Engineer: A phenylalanine on a helix sits amid the site this antibody Fv is modelled against. The target is the bacterial FAD assembly factor SdhE.

Target: MTGTTRSSAGLDARRRRILYRSWHRGTREMDLLMGRFADKLIADMSDEDVADFEQLIEVEDPDLFGWLASGIPAPEYDTPIFHRFRQFQMSGEGVPDL

Starting Fv: VH: EVQLQESGPSLVKPSQTLSLTCSVTGDSVTSQFWSWIRKFPGNKLEYMGYILPGGLTIYHPSLKSRISITRDTSKNQYYLQLNSVTTEDTATYYCASINGDVWGAGTTVTVSS VL: DIVLTQSPATLSVTPGDSVSLSCRASQSVKKYLHWYQQKSHESPRLLIKYTPEKLSGIPSRFSGSGSGTDFTLSINSVETEDFGMYFCQQSYGFIFTFGGGTKLEIK

Modelled complex:
Amino acid sequence: MTGTTRSSAGLDARRRRILYRSWHRGTREMDLLMGRFADKLIADMSDEDVADFEQLIEVEDPDLFGWLASGIPAPEYDTPIFHRFRQFQMSGEGVPDL
Amino acid sequence: EVQLQESGPSLVKPSQTLSLTCSVTGDSVTSQFWSWIRKFPGNKLEYMGYILPGGLTIYHPSLKSRISITRDTSKNQYYLQLNSVTTEDTATYYCASINGDVWGAGTTVTVSS
Amino acid sequence: DIVLTQSPATLSVTPGDSVSLSCRASQSVKKYLHWYQQKSHESPRLLIKYTPEKLSGIPSRFSGSGSGTDFTLSINSVETEDFGMYFCQQSYGFIFTFGGGTKLEIK
């Protein structure tokens, strides 16, 4: 199954838009990495984290993936939400229970 | 210092499954993205696929039906399985970090009846 | 798949010659193009990442250039230890691919 597995009920318009965009990046691989993260965490992000995440989802997939691999993002993206995003991918939280 | 070492059989019969192990020392198998790459006779390289620390795998489409990359965190190893091999799978197999800065020495596998 | 076409397939040169190795991509890979050297009986060695960024410890005679679809690895004044295979590799898509390689050999 691909695409969001969470309800958007209770999310404000900004968070709903971010959730949608996280799943519609244009590549299956990054849709899964980013979309699963957003499914899990978007409701619990502070307004500051939401702003940083909104900026992060605009990064081109090759750069974002490279930063995930290295752990070293461009300085303007060196935020708590980027490192939380990376931790999510490294821990396996984004992988379906199989 | 991170080191990678491939191990497995040097000879596999056609239609069997090729199974290789990459042992990681100097780092955790869950701390980086890890790849399998092979070099054919005739000096052609193929990027077979890679595994993320969380277990997500990406495979070259030409291999997708036959390949599996897995890991065992308790042994600090990751693995390649390639099903239904033919003589065209004869190659030197490398494990490597995804960014290409650390490579194993390679292991040559011949597929022959 | 993004296809990388390397040319020439073989370059025969005398030490001291300067050479250029070409890698052409079937579609733009922007800056996400890397160069490897592989000598006989050795594992590949990363020379240049995200063209034109050279890795630490790589001799100054190596340089990478290009973006998009056309990339060049230049070696000014080839030394005897430079003979071997050279491969380009792209990471623009999640399905990584190598070029067919260029063999640099002594004339």

Analyst: That is Phe65. Numbering is sequential along each chain, with H: and L: marking the antibody's heavy and light chains and no prefix for the target. Every structure and outcome here is a computed prediction, plausible perhaps, but unmeasured.

Engineer: What comes of H:Pro53Tyr, H:Leu56Tyr and L:Tyr32Val?

Analyst: That candidate is far inferior by the score. In the parent sequence, CDR-H2's H:Pro53 and H:Leu56 rest against Met90 and Leu33, while CDR-L1's L:Tyr32 covers Pro62 and hydrogen-bonds to Asp63. Valine cannot make that bond, but the candidate has no reliable placement, so the cause is uncertain.

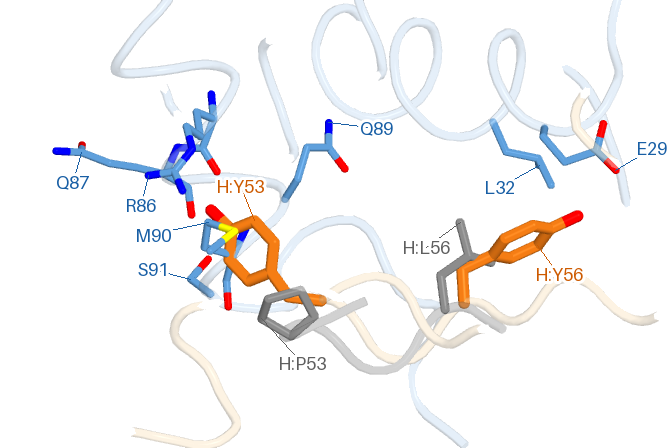
H:Pro53Tyr and H:Leu56Tyr near Glu29, Leu32 and Met90, with old side chains gray, new ones orange and target residues blue. Only one of the repeated predictions is pictured each time, with dashes for its possible hydrogen bonds; a bond that most other predictions lack is treated as absent in the text.

Engineer: And H:Ser31Asp, L:Lys31Tyr and L:Tyr32Glu?

Analyst: Far inferior, with no trustworthy pose. H:Ser31 only grazes Arg86 and Met90, but L:Lys31 forms a salt bridge with Asp63. Removing that positive charge and adding an acid next door probably repels Asp63.

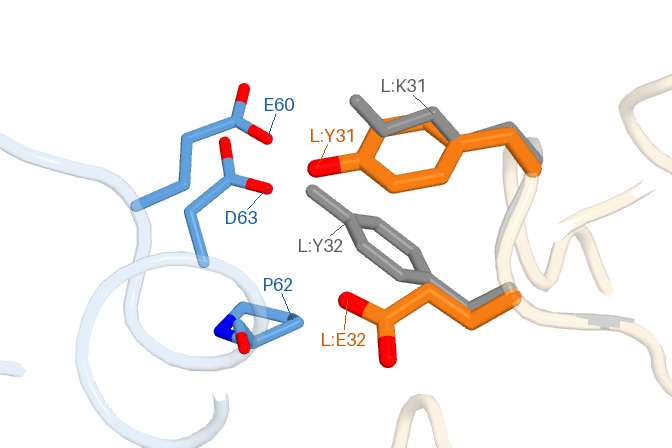
L:Tyr32Glu and L:Lys31Tyr beside Glu60, Pro62 and Asp63.

Engineer: How about L:Ser91Asp, L:Tyr92Val and L:Phe94Ile in CDR-L3?

Analyst: By the score, far inferior. In the parent sequence, L:Tyr92 lies against Pro62, and L:Phe94 against Thr27, Glu29, Met30 and Phe65. Smaller, branched side chains may cover this surface poorly, though their placement is unresolved.

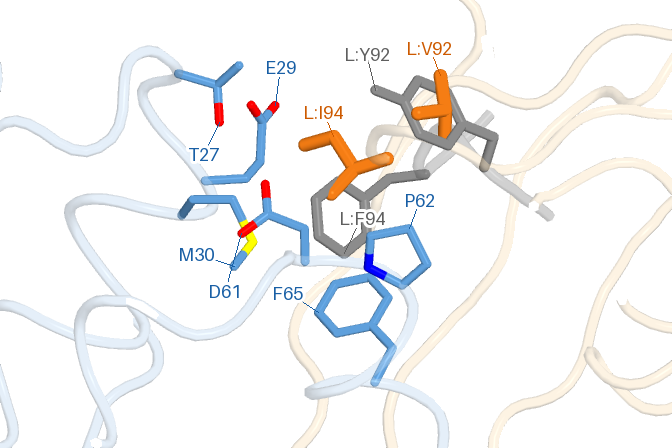
L:Phe94Ile and L:Tyr92Val near Met30, Pro62 and Phe65.

Engineer: What about L:Lys30Asn with L:Lys31Gly?

Analyst: The pair is inferior. The lysines' salt bridges to Glu60 and Asp63 disappear. Asparagine hydrogen-bonds to Asp63 and glycine makes no lasting contact, which suggests that a neutral bond cannot replace charge pairing on this acidic patch.

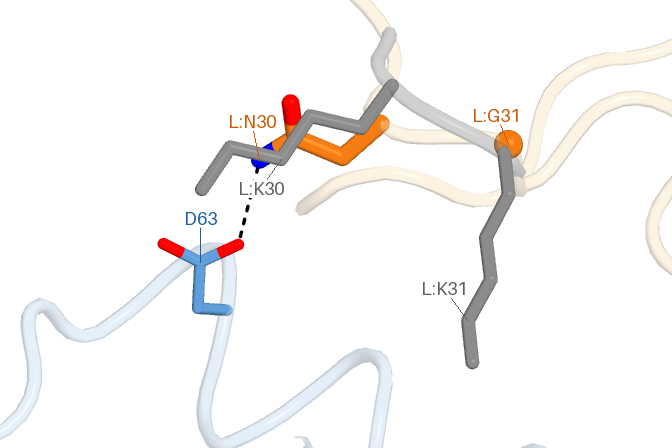
L:Lys30Asn and L:Lys31Gly beside Asp63.

Engineer: And H:Thr30Leu, H:Ile98Thr and L:Tyr32Asp?

Analyst: Far inferior, and the docking is uncertain. H:Thr30 only skims Met90, whereas CDR-H3's H:Ile98 contacts Phe65. Threonine offers that ring less hydrophobic surface, and aspartate puts like charge near Asp63. Either could hurt.

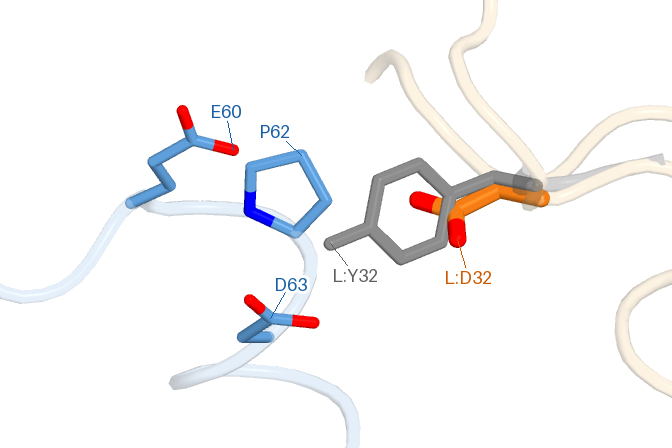
L:Tyr32Asp with Glu60, Pro62 and Asp63.

Engineer: How do H:Phe33Tyr, H:Tyr50Gln and L:Phe94Thr fare?

Analyst: They are far inferior by the score. The original rings all touch Phe65, with CDR-H1's H:Phe33 also meeting Leu68 and Ala69. No dependable pose emerges, possibly because this hydrophobic enclosure becomes more polar.

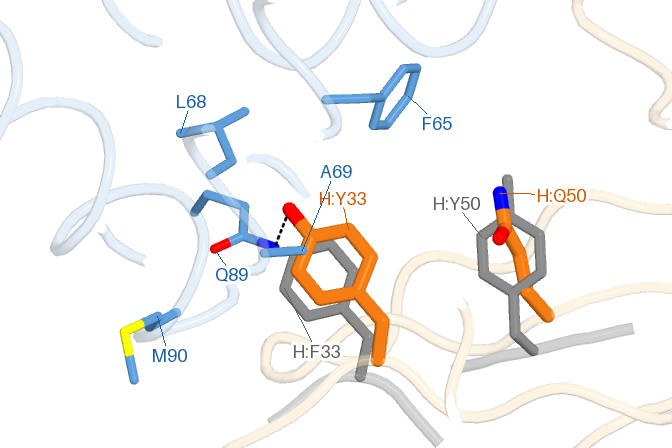
H:Phe33Tyr and H:Tyr50Gln near Phe65, Leu68 and Ala69.

Engineer: What of H:Phe33Trp, H:Ile98Val and L:Phe94Leu?

Analyst: This candidate is superior and becomes the parent sequence. Tryptophan keeps Phe65, Leu68 and Ala69 and extends to Met90. Valine loses Phe65, and leucine holds Glu29, Met30 and Phe65 but releases Thr27. Elsewhere, L:Tyr32 trades Asp63 for Gly66, and L:Lys30 loses Glu60. The broader ring may outweigh those losses, though its effect is not isolated.

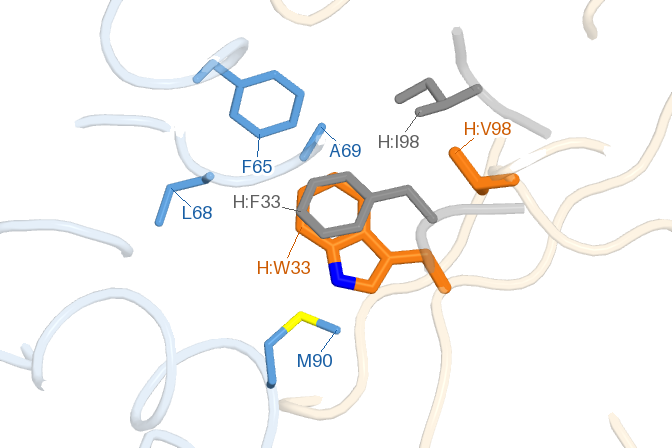
H:Phe33Trp and H:Ile98Val with Phe65, Leu68, Ala69 and Met90.

Engineer: And H:Gly55Arg, H:Leu56Lys and L:Leu94Asp?

Analyst: Far inferior to the new parent sequence, without a credible pose. H:Gly55 has no stable partner, but H:Leu56 touches Glu29 and Leu33, and L:Leu94 sits by Met30 and Phe65. Burying charges in place of those leucines is probably costly.

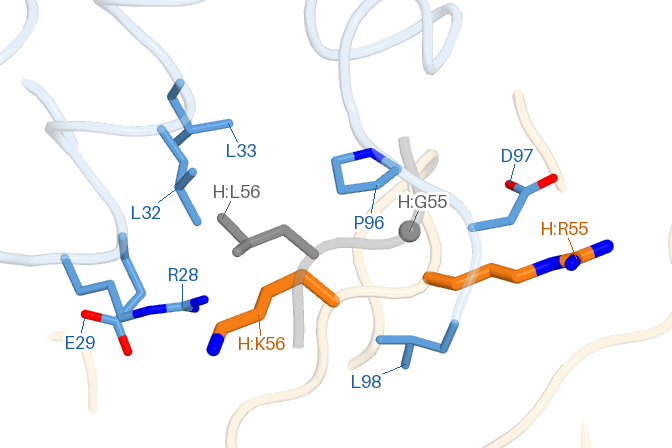
H:Leu56Lys and H:Gly55Arg near Glu29, Leu32 and Leu33.

Engineer: What happens with L:Tyr50Asp, L:Leu94Tyr and L:Phe96Leu?

Analyst: The result is far inferior. In the parent sequence, CDR-L2's L:Tyr50 meets Ser70, while L:Leu94 and L:Phe96 both contact Phe65. Resizing that pair may spoil the fit, although the new arrangement is too uncertain to tell.

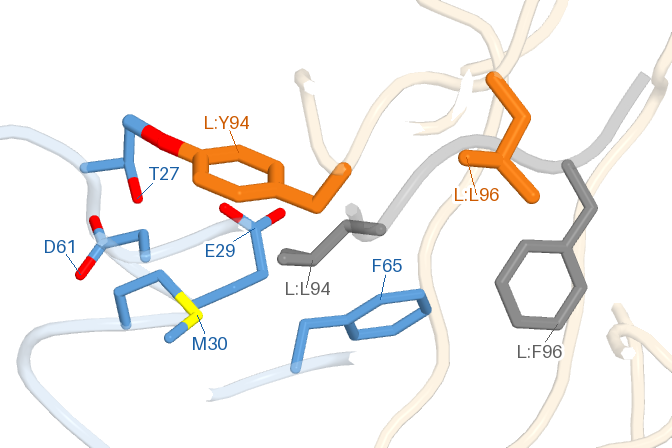
L:Leu94Tyr and L:Phe96Leu near Glu29, Met30 and Phe65.

Engineer: And H:Gly54Ser with L:Tyr50Trp?

Analyst: By the score, this is far inferior. Serine brushes Gln89, Gly92 and Val95 much as glycine does, and tryptophan keeps Ser70. L:Lys30 even regains Glu60, and L:Tyr32 returns from Gly66 to Asp63. The contacts do not explain the drop.

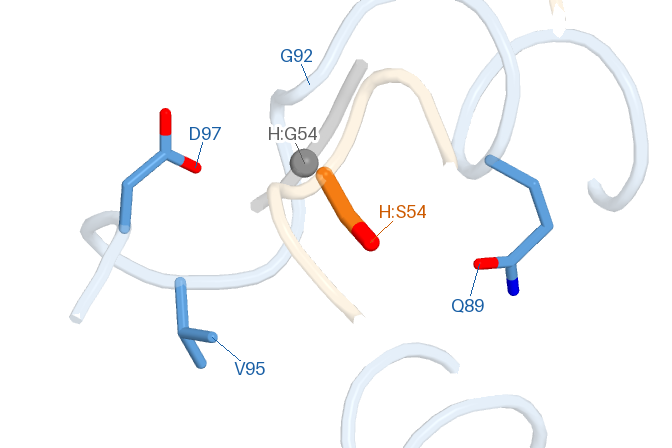
H:Gly54Ser beside Gln89, Gly92 and Val95.

Engineer: How does H:Trp33Met with H:Gly54Glu compare?

Analyst: It is far inferior and cannot be placed reliably. Methionine lacks the flat ring spanning Phe65 to Met90, while glutamate adds bulk and charge where glycine approaches Val95 and Pro96. Both are plausible causes.

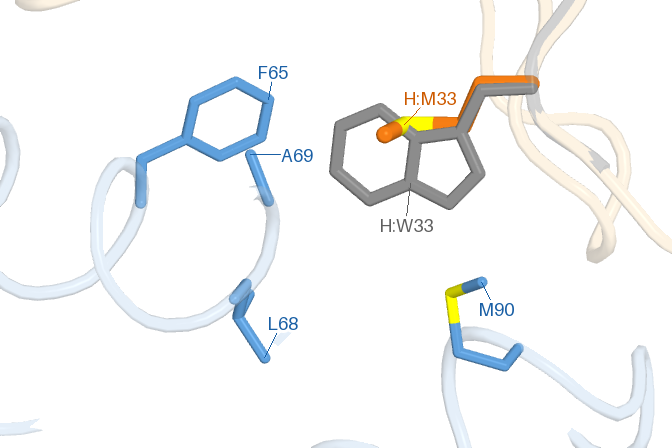
H:Trp33Met with Phe65, Leu68, Ala69 and Met90.

Engineer: What about H:Pro53Asn, H:Leu56Ile and H:Asn99Ser?

Analyst: Superior by the score, so all three carry forward. Asparagine stays against Met90 and hydrogen-bonds to its backbone, which proline cannot do. Isoleucine keeps Glu29 and exchanges Leu33 for Leu32, and serine reaches Ala69 from a previously idle position. The pose also shifts, bringing H:Leu52 onto Leu33 and Phe65 and H:Ile58 onto Glu29, while the light chain gives up Gly66, Ser70 and a bridge from L:Lys30 to Asp63. The gain may reflect better seating of the heavy chain.

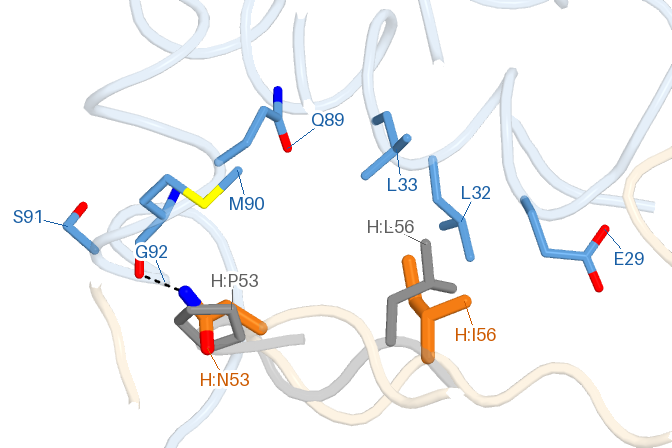
H:Pro53Asn and H:Leu56Ile near Glu29, Leu32, Leu33 and Met90.

Engineer: And L:Tyr32Lys with L:Tyr92Arg?

Analyst: Far inferior, with no settled pose. In the parent sequence, L:Tyr92 hardly reaches Pro62, but L:Tyr32 lies against it and hydrogen-bonds to Glu60 and Asp63. Positive charge alone seems a poor substitute for that ring and hydroxyl, even beside acids.

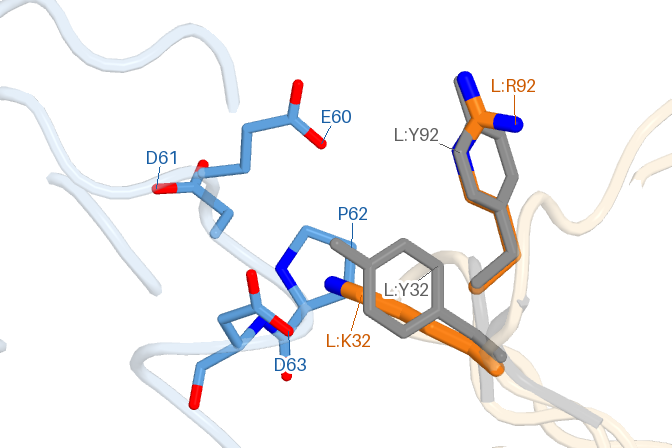
L:Tyr32Lys and L:Tyr92Arg beside Glu60, Pro62 and Asp63.

Engineer: What do H:Gly55Asp and L:Gly93Glu do?

Analyst: They give a superior candidate, now the parent sequence. Neither glycine has a lasting contact. H:Asp55 forms a salt bridge with Arg36 and leans on Val95, while L:Glu93 finds no partner. H:Ile58 gains Phe65, H:Val98 gains Ala69, and H:Leu52 loses Leu33. The new bridge is a plausible reason, but the two mutations are never separated.

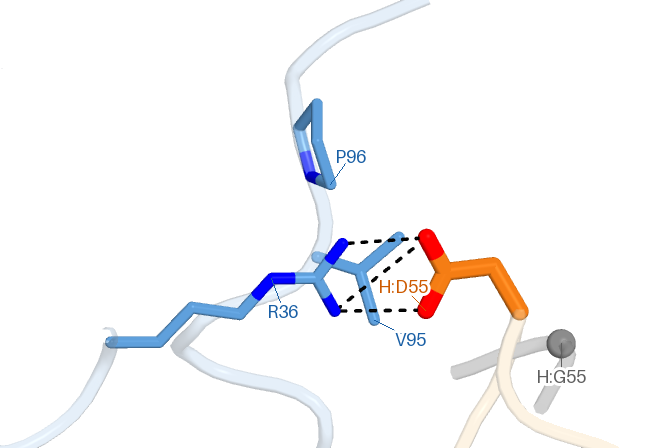
H:Gly55Asp with Arg36, Val95 and Pro96.

Engineer: And H:Trp33Asn, L:Tyr32Gly and L:Leu94Ile?

Analyst: That combination is far inferior. It removes the rings covering Phe65 and Pro62 and changes the branching beside Met30. Losing so much surface probably explains why no convincing complex emerges.

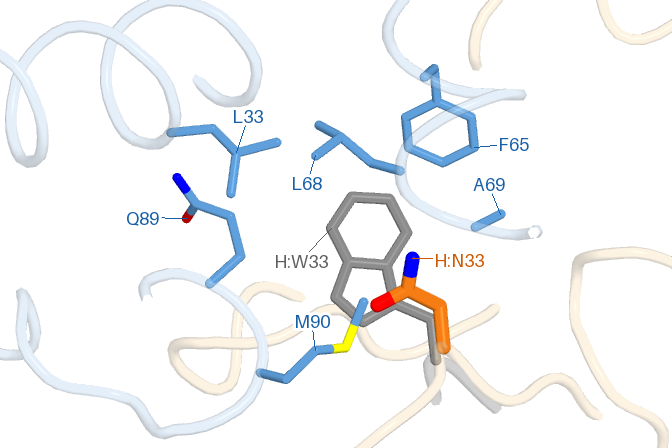
H:Trp33Asn near Leu33, Phe65, Leu68 and Met90.

Engineer: How about H:Trp33Phe, H:Asn53Phe and H:Ile56Leu?

Analyst: Inferior by the score. H:Phe53 meets Arg86, Gln89 and Met90, where asparagine now makes only glancing contacts. However, H:Phe33 loses Leu33 and Met90, and H:Leu56 loses Glu29 and Leu32. H:Asp55 also leaves Arg36 and Val95, and H:Val98 leaves Ala69. The added ring apparently cannot compensate.

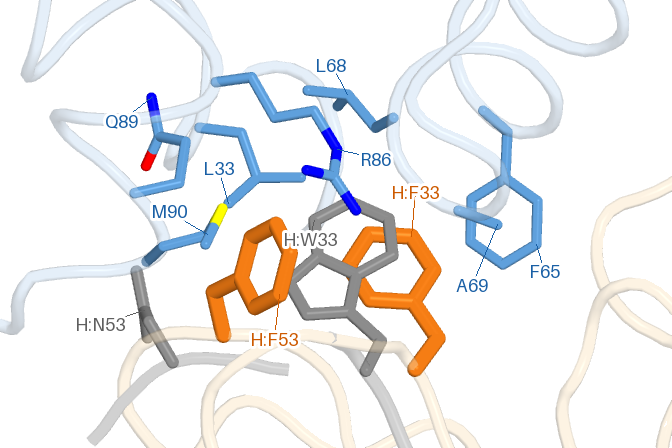
H:Trp33Phe and H:Asn53Phe near Phe65, Arg86, Gln89 and Met90.

Engineer: Which sequence is best overall?

Analyst: The one carrying H:Phe33Trp, H:Pro53Asn, H:Gly55Asp, H:Leu56Ile, H:Ile98Val, H:Asn99Ser, L:Gly93Glu and L:Phe94Leu. It is far superior to the start by the score, and its interface is confidently predicted.

Final Fv: VH: EVQLQESGPSLVKPSQTLSLTCSVTGDSVTSQWWSWIRKFPGNKLEYMGYILNGDITIYHPSLKSRISITRDTSKNQYYLQLNSVTTEDTATYYCASVSGDVWGAGTTVTVSS VL: DIVLTQSPATLSVTPGDSVSLSCRASQSVKKYLHWYQQKSHESPRLLIKYTPEKLSGIPSRFSGSGSGTDFTLSINSVETEDFGMYFCQQSYELIFTFGGGTKLEIK

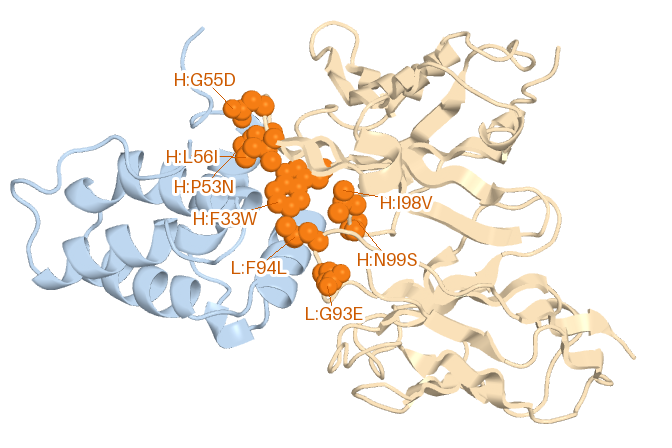
The whole final complex, with the target pale blue, the binder pale orange and side chains that differ from the start as orange spheres.

Engineer: So what does this target want from a binder?

Analyst: The predictions favor a hydrophobic enclosure for Phe65, built from the broad ring of H:Trp33 with H:Leu52, H:Ile58, H:Val98, L:Leu94 and L:Phe96. Alongside, aliphatic H:Ile56 covers Leu32 and Leu33, and small H:Ser99 fits against Ala69 and Ser70. Around that core they favor matched charges: H:Asp55 with Arg36, L:Lys30 with Glu60, and L:Lys31 with Asp63. L:Tyr32 supplies a ring for Pro62 and hydrogen bonds for the neighboring acids.

They disfavor replacing L:Tyr32, removing the lysine pair, shrinking H:Trp33, or putting polar or beta-branched residues in place of L:Leu94. Because every candidate combines mutations, these preferences are inferred from patterns rather than shown position by position.